# Side-chain replacements in a nanobody directed at a RidA family protein

The site on this RidA family protein, from the Terrabacteria group, poses a mixed chemical problem. It consists mostly of loops, where glycines and exposed backbone lie among hydrophobic and charged side chains, so a binder must pack against an irregular surface while satisfying the polar groups it covers. All structures and effects on binding described here were predicted by computation, not measured.

Target sequence: MRREVNAKEASIGSGPYSQAIKAANMLFVSGQGPLDERGAIVAGDIEAEARLTMDNIKAIVEAGGFAMDDVVKVGVYLADLADFDRFNAVYTTYFKGPYPARTCVEAGLDGIKVEIDAIACRDN

Starting nanobody, 124 residues: QVQLVESGGGLVQAGGSLTLSCVASGRTDKIYIMGWFRQAPGKEREFVAAIYLVGGRTNYADSVKGRFTISRDDAKNTVYLQMNSLKPEETAVYYCAASLDWRGSKRERRYAYWGQGTQVTVSS

Predicted complex (target, then binder):
């Protein structure tokens, strides 16, 4: 039995996808960008975009009834891999440890520097 | 459903100017991006310009940057493309398009709704 999860404070999406899906003890969070609560892209340096994007991830994870420490997998998509170290400096502040499994790659993003998806999971 | 109707096409001499209009109707509250694409005879349809309806961010194809301006009038649900310093190679059918997704303003596959197009002919 799967359920849609929507956080009011996170960025708005209206494409053919849910903001997140909860199934059993898992939460699958769609890719988030640096969008404010109105759905506007808030352009900035990589640190600013990473913070807003991670804040959106966090809001959705919490709306699903999970904590950031329940996140087990993260996909990170950077417009430019030159931003990798600066991105990591922000990213690590969202976890206490151990860090989630992660893929981080360069991708053809349009108008944003970072997009992030996540999977949370906890024992029943 | 969203319907898009273009107008303002026509014949213009090289170096001239033309303004295209696109009126959106139907469920316009779900539109994130309005864009313009063009297709010259024998060529693939290509991106021209786009505007995000929340926040007003714009994107342009490199070939038109500095000469074309996209703008909107929210009260009329209308997007405009001002085309200045037109070149003969810009002869094409120009299409208005609408996307319900915040990702990828330049990729035609991101646009769910399309107008029927308006012909622009630039004579030498």
């Amino acid at each position: 039995m799967r359920r849609e999860v929507n956080a009011k404070e996170a960025s708005i999406g209206s494409g053919p996808y849910s903001q997140a899906i909860k199934a059993a003890n898992m939460l699958f969070v769609s890719g988030q960008g640096p969008l404010d609560e109105r759905g506007a892209i808030v352009a900035g340096d990589i640190e600013a975009e990473a913070r807003l994007t991670m804040d959106n991830i966090k809001a959705i994870v919490e709306a699903g009834g999970f904590a950031m420490d329940d996140v087990v997998k993260v996909g990170v998509y950077l417009a430019d891999l030159a931003d990798f170290d600066r991105f990591n400096a922000v990213y690590t502040t969202y976890f206490k440890g151990p860090y989630p499994a992660r893929t981080c790659v360069e991708a053809g993003l349009d108008g944003i520097k970072v997009e992030i998806d996540a999977i949370a999971c906890r024992d029943n | 459903q969203v319907q898009l109707v273009e107008s303002g096409g026509g014949l213009v001499q090289a170096g001239g100017s033309l303004t295209l209009s696109c009126v959106a109707s139907g469920r316009t509250d779900k539109i994130y991006i309005m864009g313009w694409f063009r297709q010259a005879p024998g060529k693939e349809r290509e991106f021209v310009a786009a505007i995000y309806l929340v926040g007003g961010r714009t994107n342009y194809a490199d070939s038109v940057k500095g000469r074309f301006t996209i703008s909107r009038d929210d009260a009329k649900n209308t997007v405009y493309l001002q085309m200045n310093s037109l070149k003969p190679e810009e002869t094409a059918v120009y299409y208005c398009a609408a996307s319900l997704d915040w990702r990828g303003s330049k990729r035609e596959r991101r646009y769910a709704y399309w107008g029927q197009g308006t012909q622009v002919t630039v004579s030498s």

Numbering is sequential along each chain and follows no antibody scheme. Residues belong to the nanobody unless marked as the target's. Each candidate was made from and compared with the current lead, the best design up to that point.

In the starting model, Trp102 of CDR3 packed against target Gln32, Gly33, Leu35 and Ile112. Arg103 formed a salt bridge with target Glu115 and hydrogen bonds to target Tyr17 and the Gly31 backbone. CDR1 and CDR2 touched neighbouring loops.

## 1. Gly55 to Tyr and Ser105 to Asp

Together, these replacements were predicted to impair binding severely, and no reliable complex was obtained. Gly55 in CDR2 had only grazed target Ala40, while Ser105 in CDR3 had hydrogen-bonded to target Asp110 through both backbone and side chain. Tyrosine may have crowded the loop, or aspartate may have repelled Asp110.

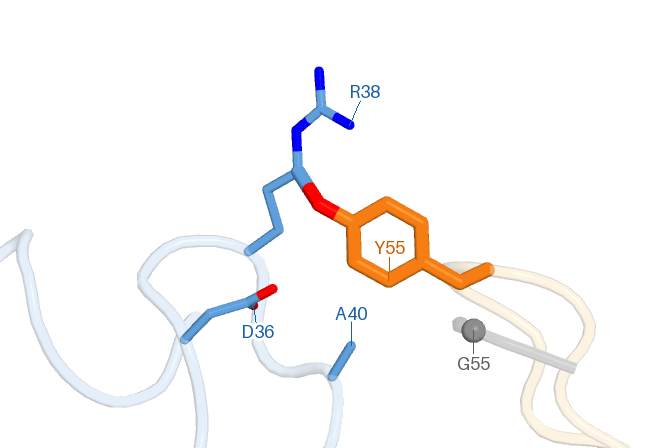
Gly55 to Tyr near target Asp36, Arg38 and Ala40, with the old side chain gray, the new one orange and target residues blue. Dashes in these pictures mark polar contacts in a single prediction; the text goes by what most predictions agree on, which may be fewer bonds.

## 2. Ser105 to Asn

Asparagine was predicted to be tolerated, with no clear gain. It kept the backbone hydrogen bond to target Asp110 and lost the side-chain one, while Trp102 gained packing against target Glu115. The serine hydroxyl appeared dispensable, and the lead stayed the same.

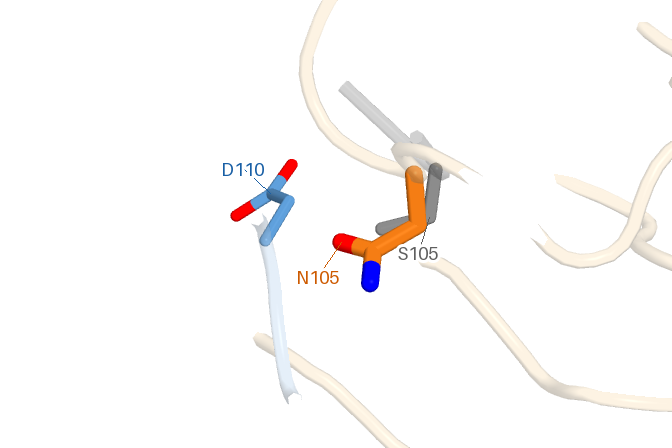
Ser105 to Asn beside target Asp110.

## 3. Asp101 to Lys and Ser105 to Arg

The predicted effect was strongly negative, leaving no dependable binding geometry. Asp101 in CDR3 had hydrogen-bonded to target Tyr17, and lysine cannot accept such a bond. Arginine might have complemented target Asp110 but is much longer than serine. Either change could have been responsible.

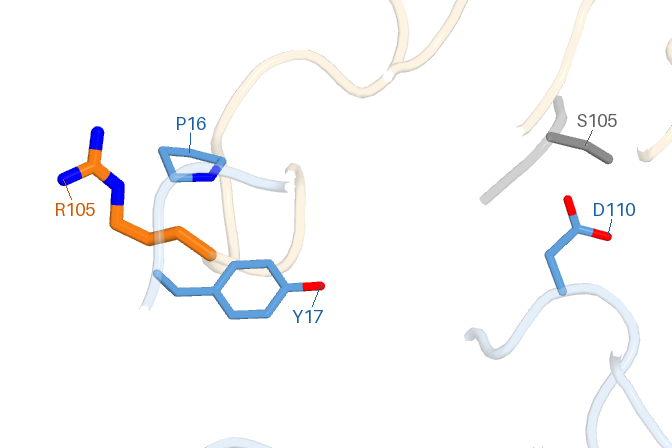
Ser105 to Arg, laid onto the earlier design's pose, with target Pro16, Tyr17 and Asp110.

## 4. Tyr32 to His and Gly55 to Ala

This candidate was predicted to bind far more weakly and could not be placed with confidence. Tyr32 in CDR1 had bonded to the backbone of target Ile12 and packed against target Ser14. Histidine may have fallen short of these partners, or the CDR2 loop may need glycine's backbone freedom at position 55.

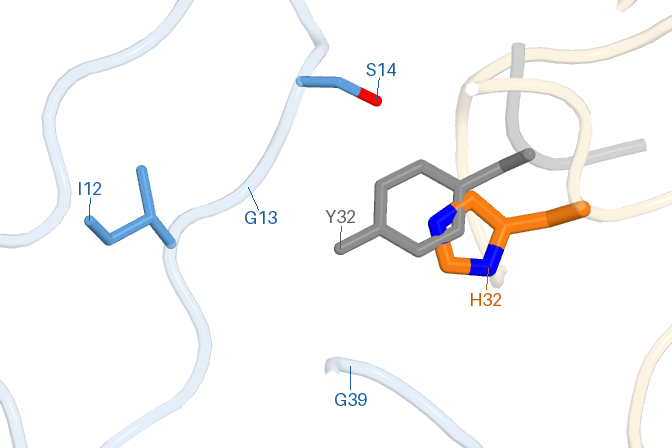
Tyr32 to His with target Ile12, Gly13, Ser14 and Gly39.

## 5. Tyr32 to Gln

Predicted affinity was essentially unchanged, so the lead was kept. Glutamine exchanged the tyrosine's contacts for a hydrogen bond to target Ser14, against which Lys30 now packed. These new contacts may have offset the loss of the ring.

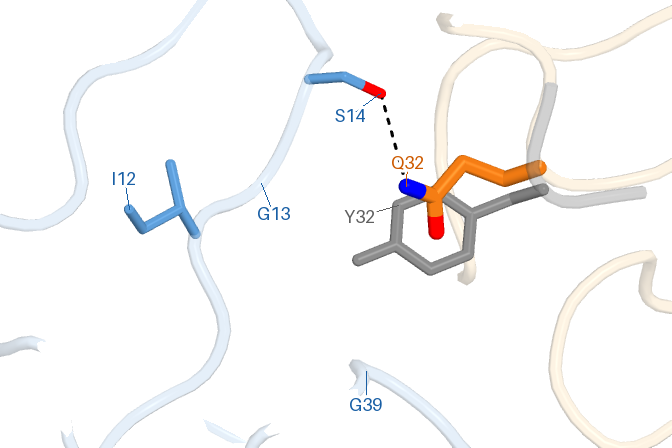
Tyr32 to Gln with target Ile12, Gly13, Ser14 and Gly39.

## 6. Tyr32 to Asn

The shorter amide was also predicted to be tolerated, without displacing the lead. Asn32 scarcely reached target Ser14 and made no bond to target Ile12. The tyrosine's original contacts thus seemed to matter little, which cast more suspicion on Ala55 in candidate 4.

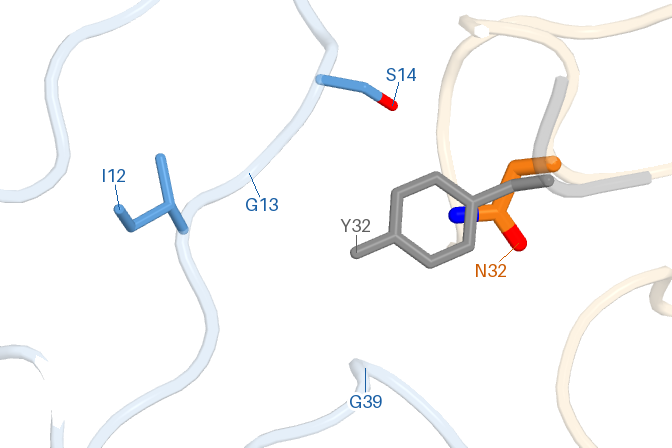
Tyr32 to Asn with target Ile12, Gly13, Ser14 and Gly39.

## 7. Lys106 to Thr and Arg110 to Met

These CDR3 replacements were expected to enhance affinity, and the candidate became the current lead. Thr106 preserved the lysine's backbone hydrogen bond and packing with target Asp110 and added a side-chain hydrogen bond. A short hydroxyl donor may suit that carboxylate better than a flexible amine. Nanobody position 110 made no persistent target contact as either residue, but an indirect contribution could not be excluded.

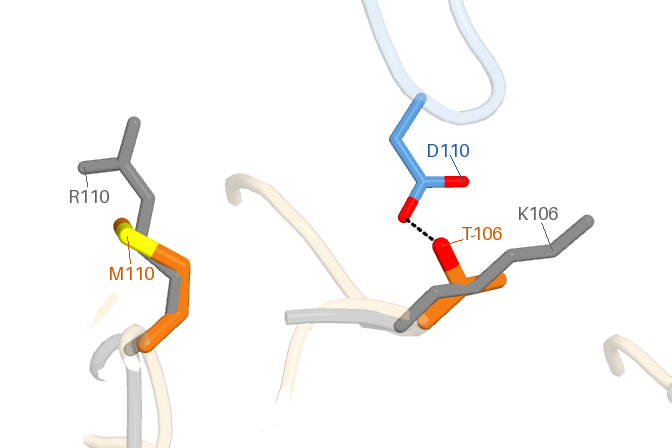
Lys106 to Thr and Arg110 to Met, with target Asp110.

## 8. Tyr52 to His and Val54 to Tyr

The predicted effect of this CDR2 pair was neutral, and it was not adopted. His52 only brushed target Ile41, on which tyrosine had packed. Val54 had covered target Arg38, Gly39 and Ala40, whereas Tyr54 met only Gly39, and Thr106 lost its packing on target Asp110. The contacts did not explain why these losses cost so little.

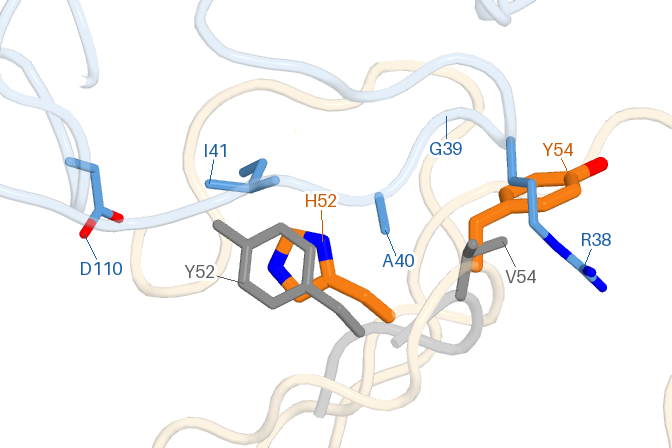
Val54 to Tyr and Tyr52 to His with target Arg38, Gly39, Ala40, Ile41 and Asp110.

## 9. Tyr52 to His and Arg103 to Pro

This combination was predicted to be highly damaging and gave no credible complex. Proline could supply neither the salt bridge to target Glu115 nor the hydrogen bonds to target Tyr17 and Gly31, and it restricts the backbone. Because His52 had been accommodated in candidate 8, losing Arg103 was the likelier cause.

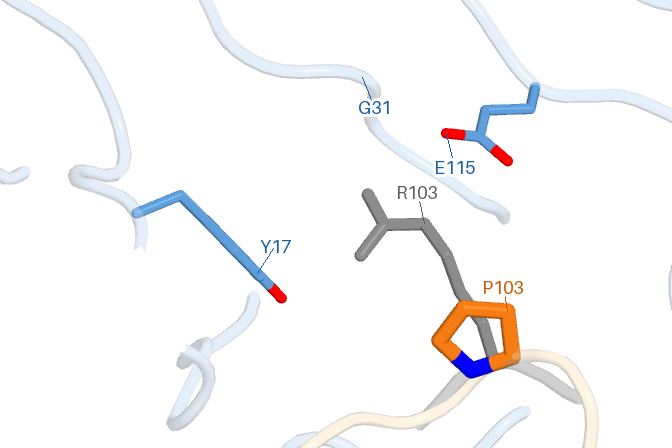
Arg103 to Pro with target Tyr17, Gly31 and Glu115.

## 10. Tyr52 to Gly and Arg57 to Gln

Affinity was expected to fall sharply. In the current lead, both CDR2 residues packed on target Ile41, and Arg57 also lay against target Gly111 and bonded to its backbone. Gly52 made no lasting contact and Gln57 hardly touched Ile41. Losing both the hydrophobic cover and the backbone bond plausibly explained the result.

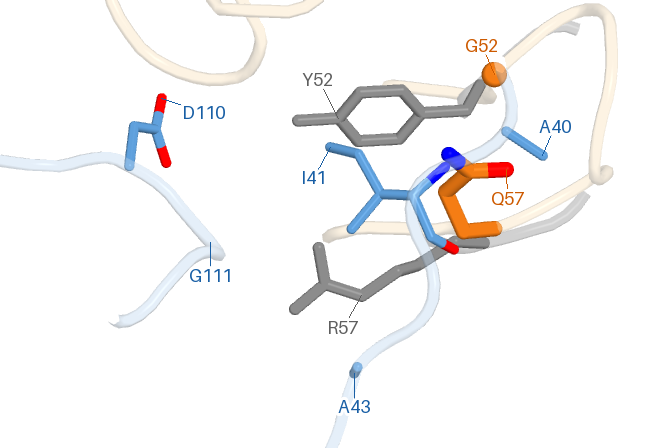
Arg57 to Gln and Tyr52 to Gly with target Ala40, Ile41, Ala43, Asp110 and Gly111.

## 11. Ser105 to Asn

In the lead carrying Thr106 and Met110, asparagine again left predicted binding about level and was not retained. Serine now held target Asp110 only through its backbone, and asparagine did the same.

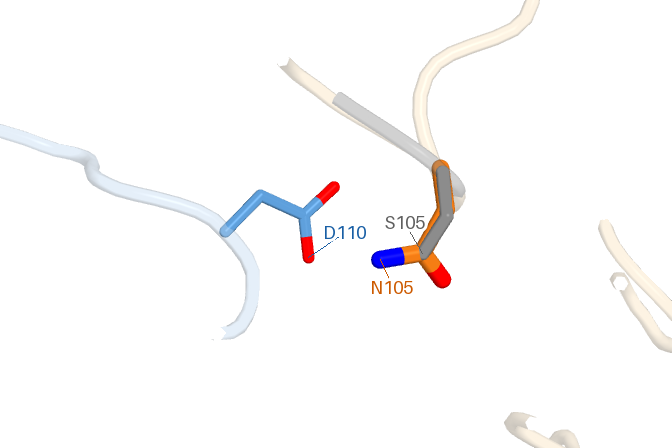
Ser105 to Asn beside target Asp110.

## 12. Tyr52 to Ser and Arg107 to Ser

The two serines were predicted to impair binding greatly, and the model settled on no reliable arrangement. Tyr52 had packed on target Ile41, and Arg107 in CDR3 had bonded to the backbone of target Gly108. Serine was probably too short for either role, although the two effects were not separated.

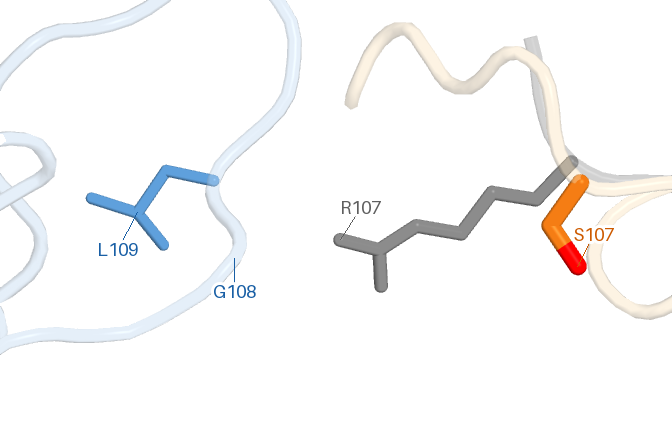
Arg107 to Ser, laid onto the earlier design's pose, with target Gly108 and Leu109.

## 13. Tyr52 to His and Ser105 to Asn

This pair was predicted to improve binding and was carried forward. His52 again made only glancing contact with target Ile41. In place of the serine's backbone bond, Asn105 bonded to target Asp110 through its side chain and packed against it, while Arg107 gained packing and a salt bridge with the same aspartate. Since Asn105 alone had been neutral, the smaller ring at position 52 may have let CDR3 settle more closely around Asp110.

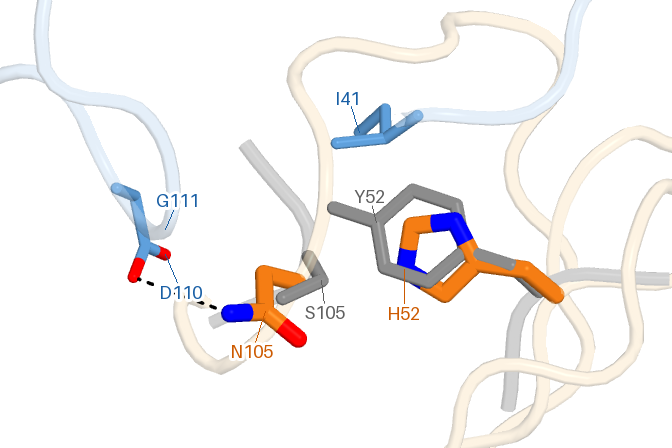
Ser105 to Asn and Tyr52 to His with target Ile41, Asp110 and Gly111.

## 14. Tyr32 to Arg and Arg57 to Lys

These replacements were expected to reduce affinity and were discarded. Tyr32 had by now shifted to pack on target Gly39 and bond to its backbone, whereas Arg32 engaged target Ser14. Lys57 kept the packing on target Ile41 but lost the bond to target Gly111. Asn105 also lost its hold on target Asp110, and Trp102 its packing on target Glu115, suggesting that the disturbance spread into CDR3.

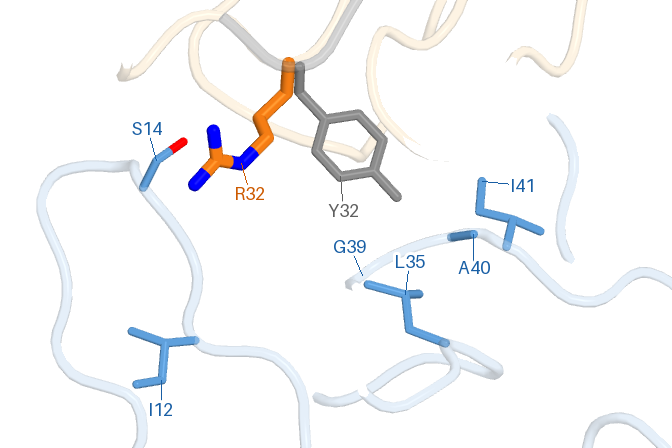
Tyr32 to Arg with target Ile12, Ser14, Leu35, Gly39, Ala40 and Ile41.

## 15. Gly104 to Ala

Alanine at this CDR3 position was predicted to be advantageous, giving a new lead. Neither residue touched the target consistently. Tyr32 gained a hydrogen bond to the backbone of target Ile41, while Val54 lost its packing on target Arg38 and Leu100 its backbone bond to target Ser14. The methyl group may have stiffened the loop, but the contacts alone did not account for the gain.

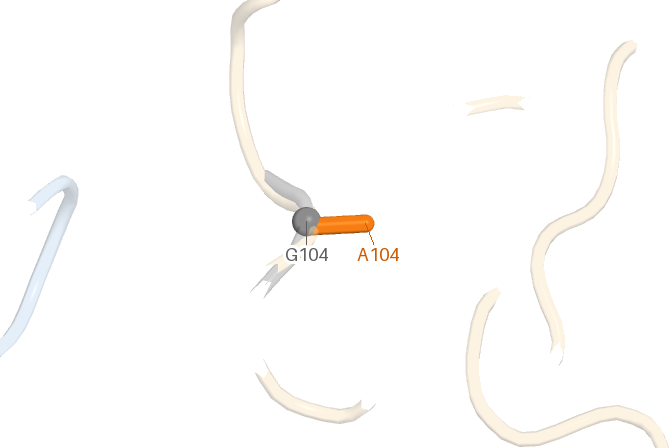
Gly104 to Ala, with no target residue close enough to be drawn.

## 16. Arg57 to Asn and Asn105 to Leu

The candidate was predicted to bind more weakly than the current lead. Asn57 bonded to the backbone of target Ile41 but gave up arginine's packing there and its bond to target Gly111. Leu105 still packed on target Asp110 but could not reproduce asparagine's hydrogen bonds to its side chain and backbone. Tyr32 also lost its bond to target Ile41. The net loss of polar contacts probably contributed.

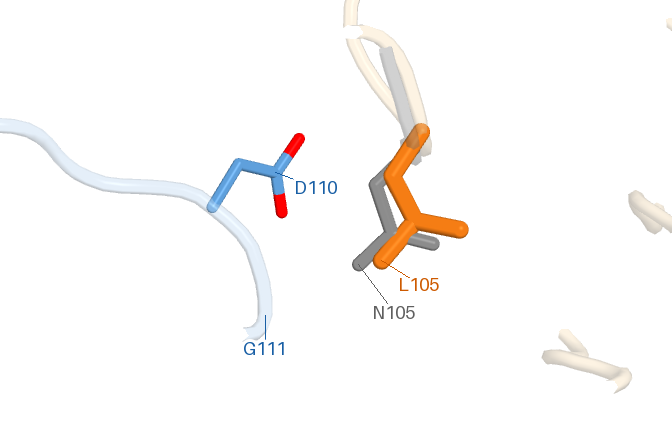
Asn105 to Leu with target Asp110 and Gly111.

## The final design and what the site favors

Candidate 15 was the best design, carrying His52, Ala104, Asn105, Thr106 and Met110. Its interface was modelled with confidence, and it was predicted to bind far more tightly than the starting nanobody.

Final sequence: QVQLVESGGGLVQAGGSLTLSCVASGRTDKIYIMGWFRQAPGKEREFVAAIHLVGGRTNYADSVKGRFTISRDDAKNTVYLQMNSLKPEETAVYYCAASLDWRANTRERMYAYWGQGTQVTVSS

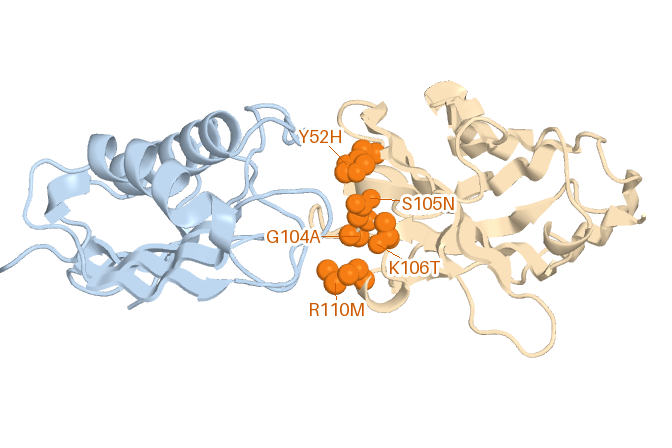
The final complex, with the target pale blue, the binder pale orange and side chains that differ from the start as orange spheres.

The predictions favored a CDR3 that meets both of the site's carboxylates. Arg103 paired with target Glu115, while the neutral donors Asn105 and Thr106 joined Arg107 around target Asp110. Alanine was preferred to glycine at position 104. Trp102, which was never varied, supplied a large aromatic surface against target Leu35 and Ile112.

Around this core, Arg57 had the length to span target Ile41 and Gly111, and every candidate that replaced it, always alongside another change, was predicted to bind more weakly. Tyr32 bonded to the backbone of target Gly39 and Ile41, although amides had been tolerated there early on. Val54 covered target Gly39 and Ala40, and a ring was favored at position 52, with histidine preferred alongside Asn105.

The predictions argued against replacing Gly55, reversing the charge of Asp101, shrinking position 52 to glycine or serine, removing Arg103 or Arg107, and placing a charged or purely hydrophobic side chain at position 105. Each of these cautions came from paired replacements, so the blame assigned to any one position remains an inference.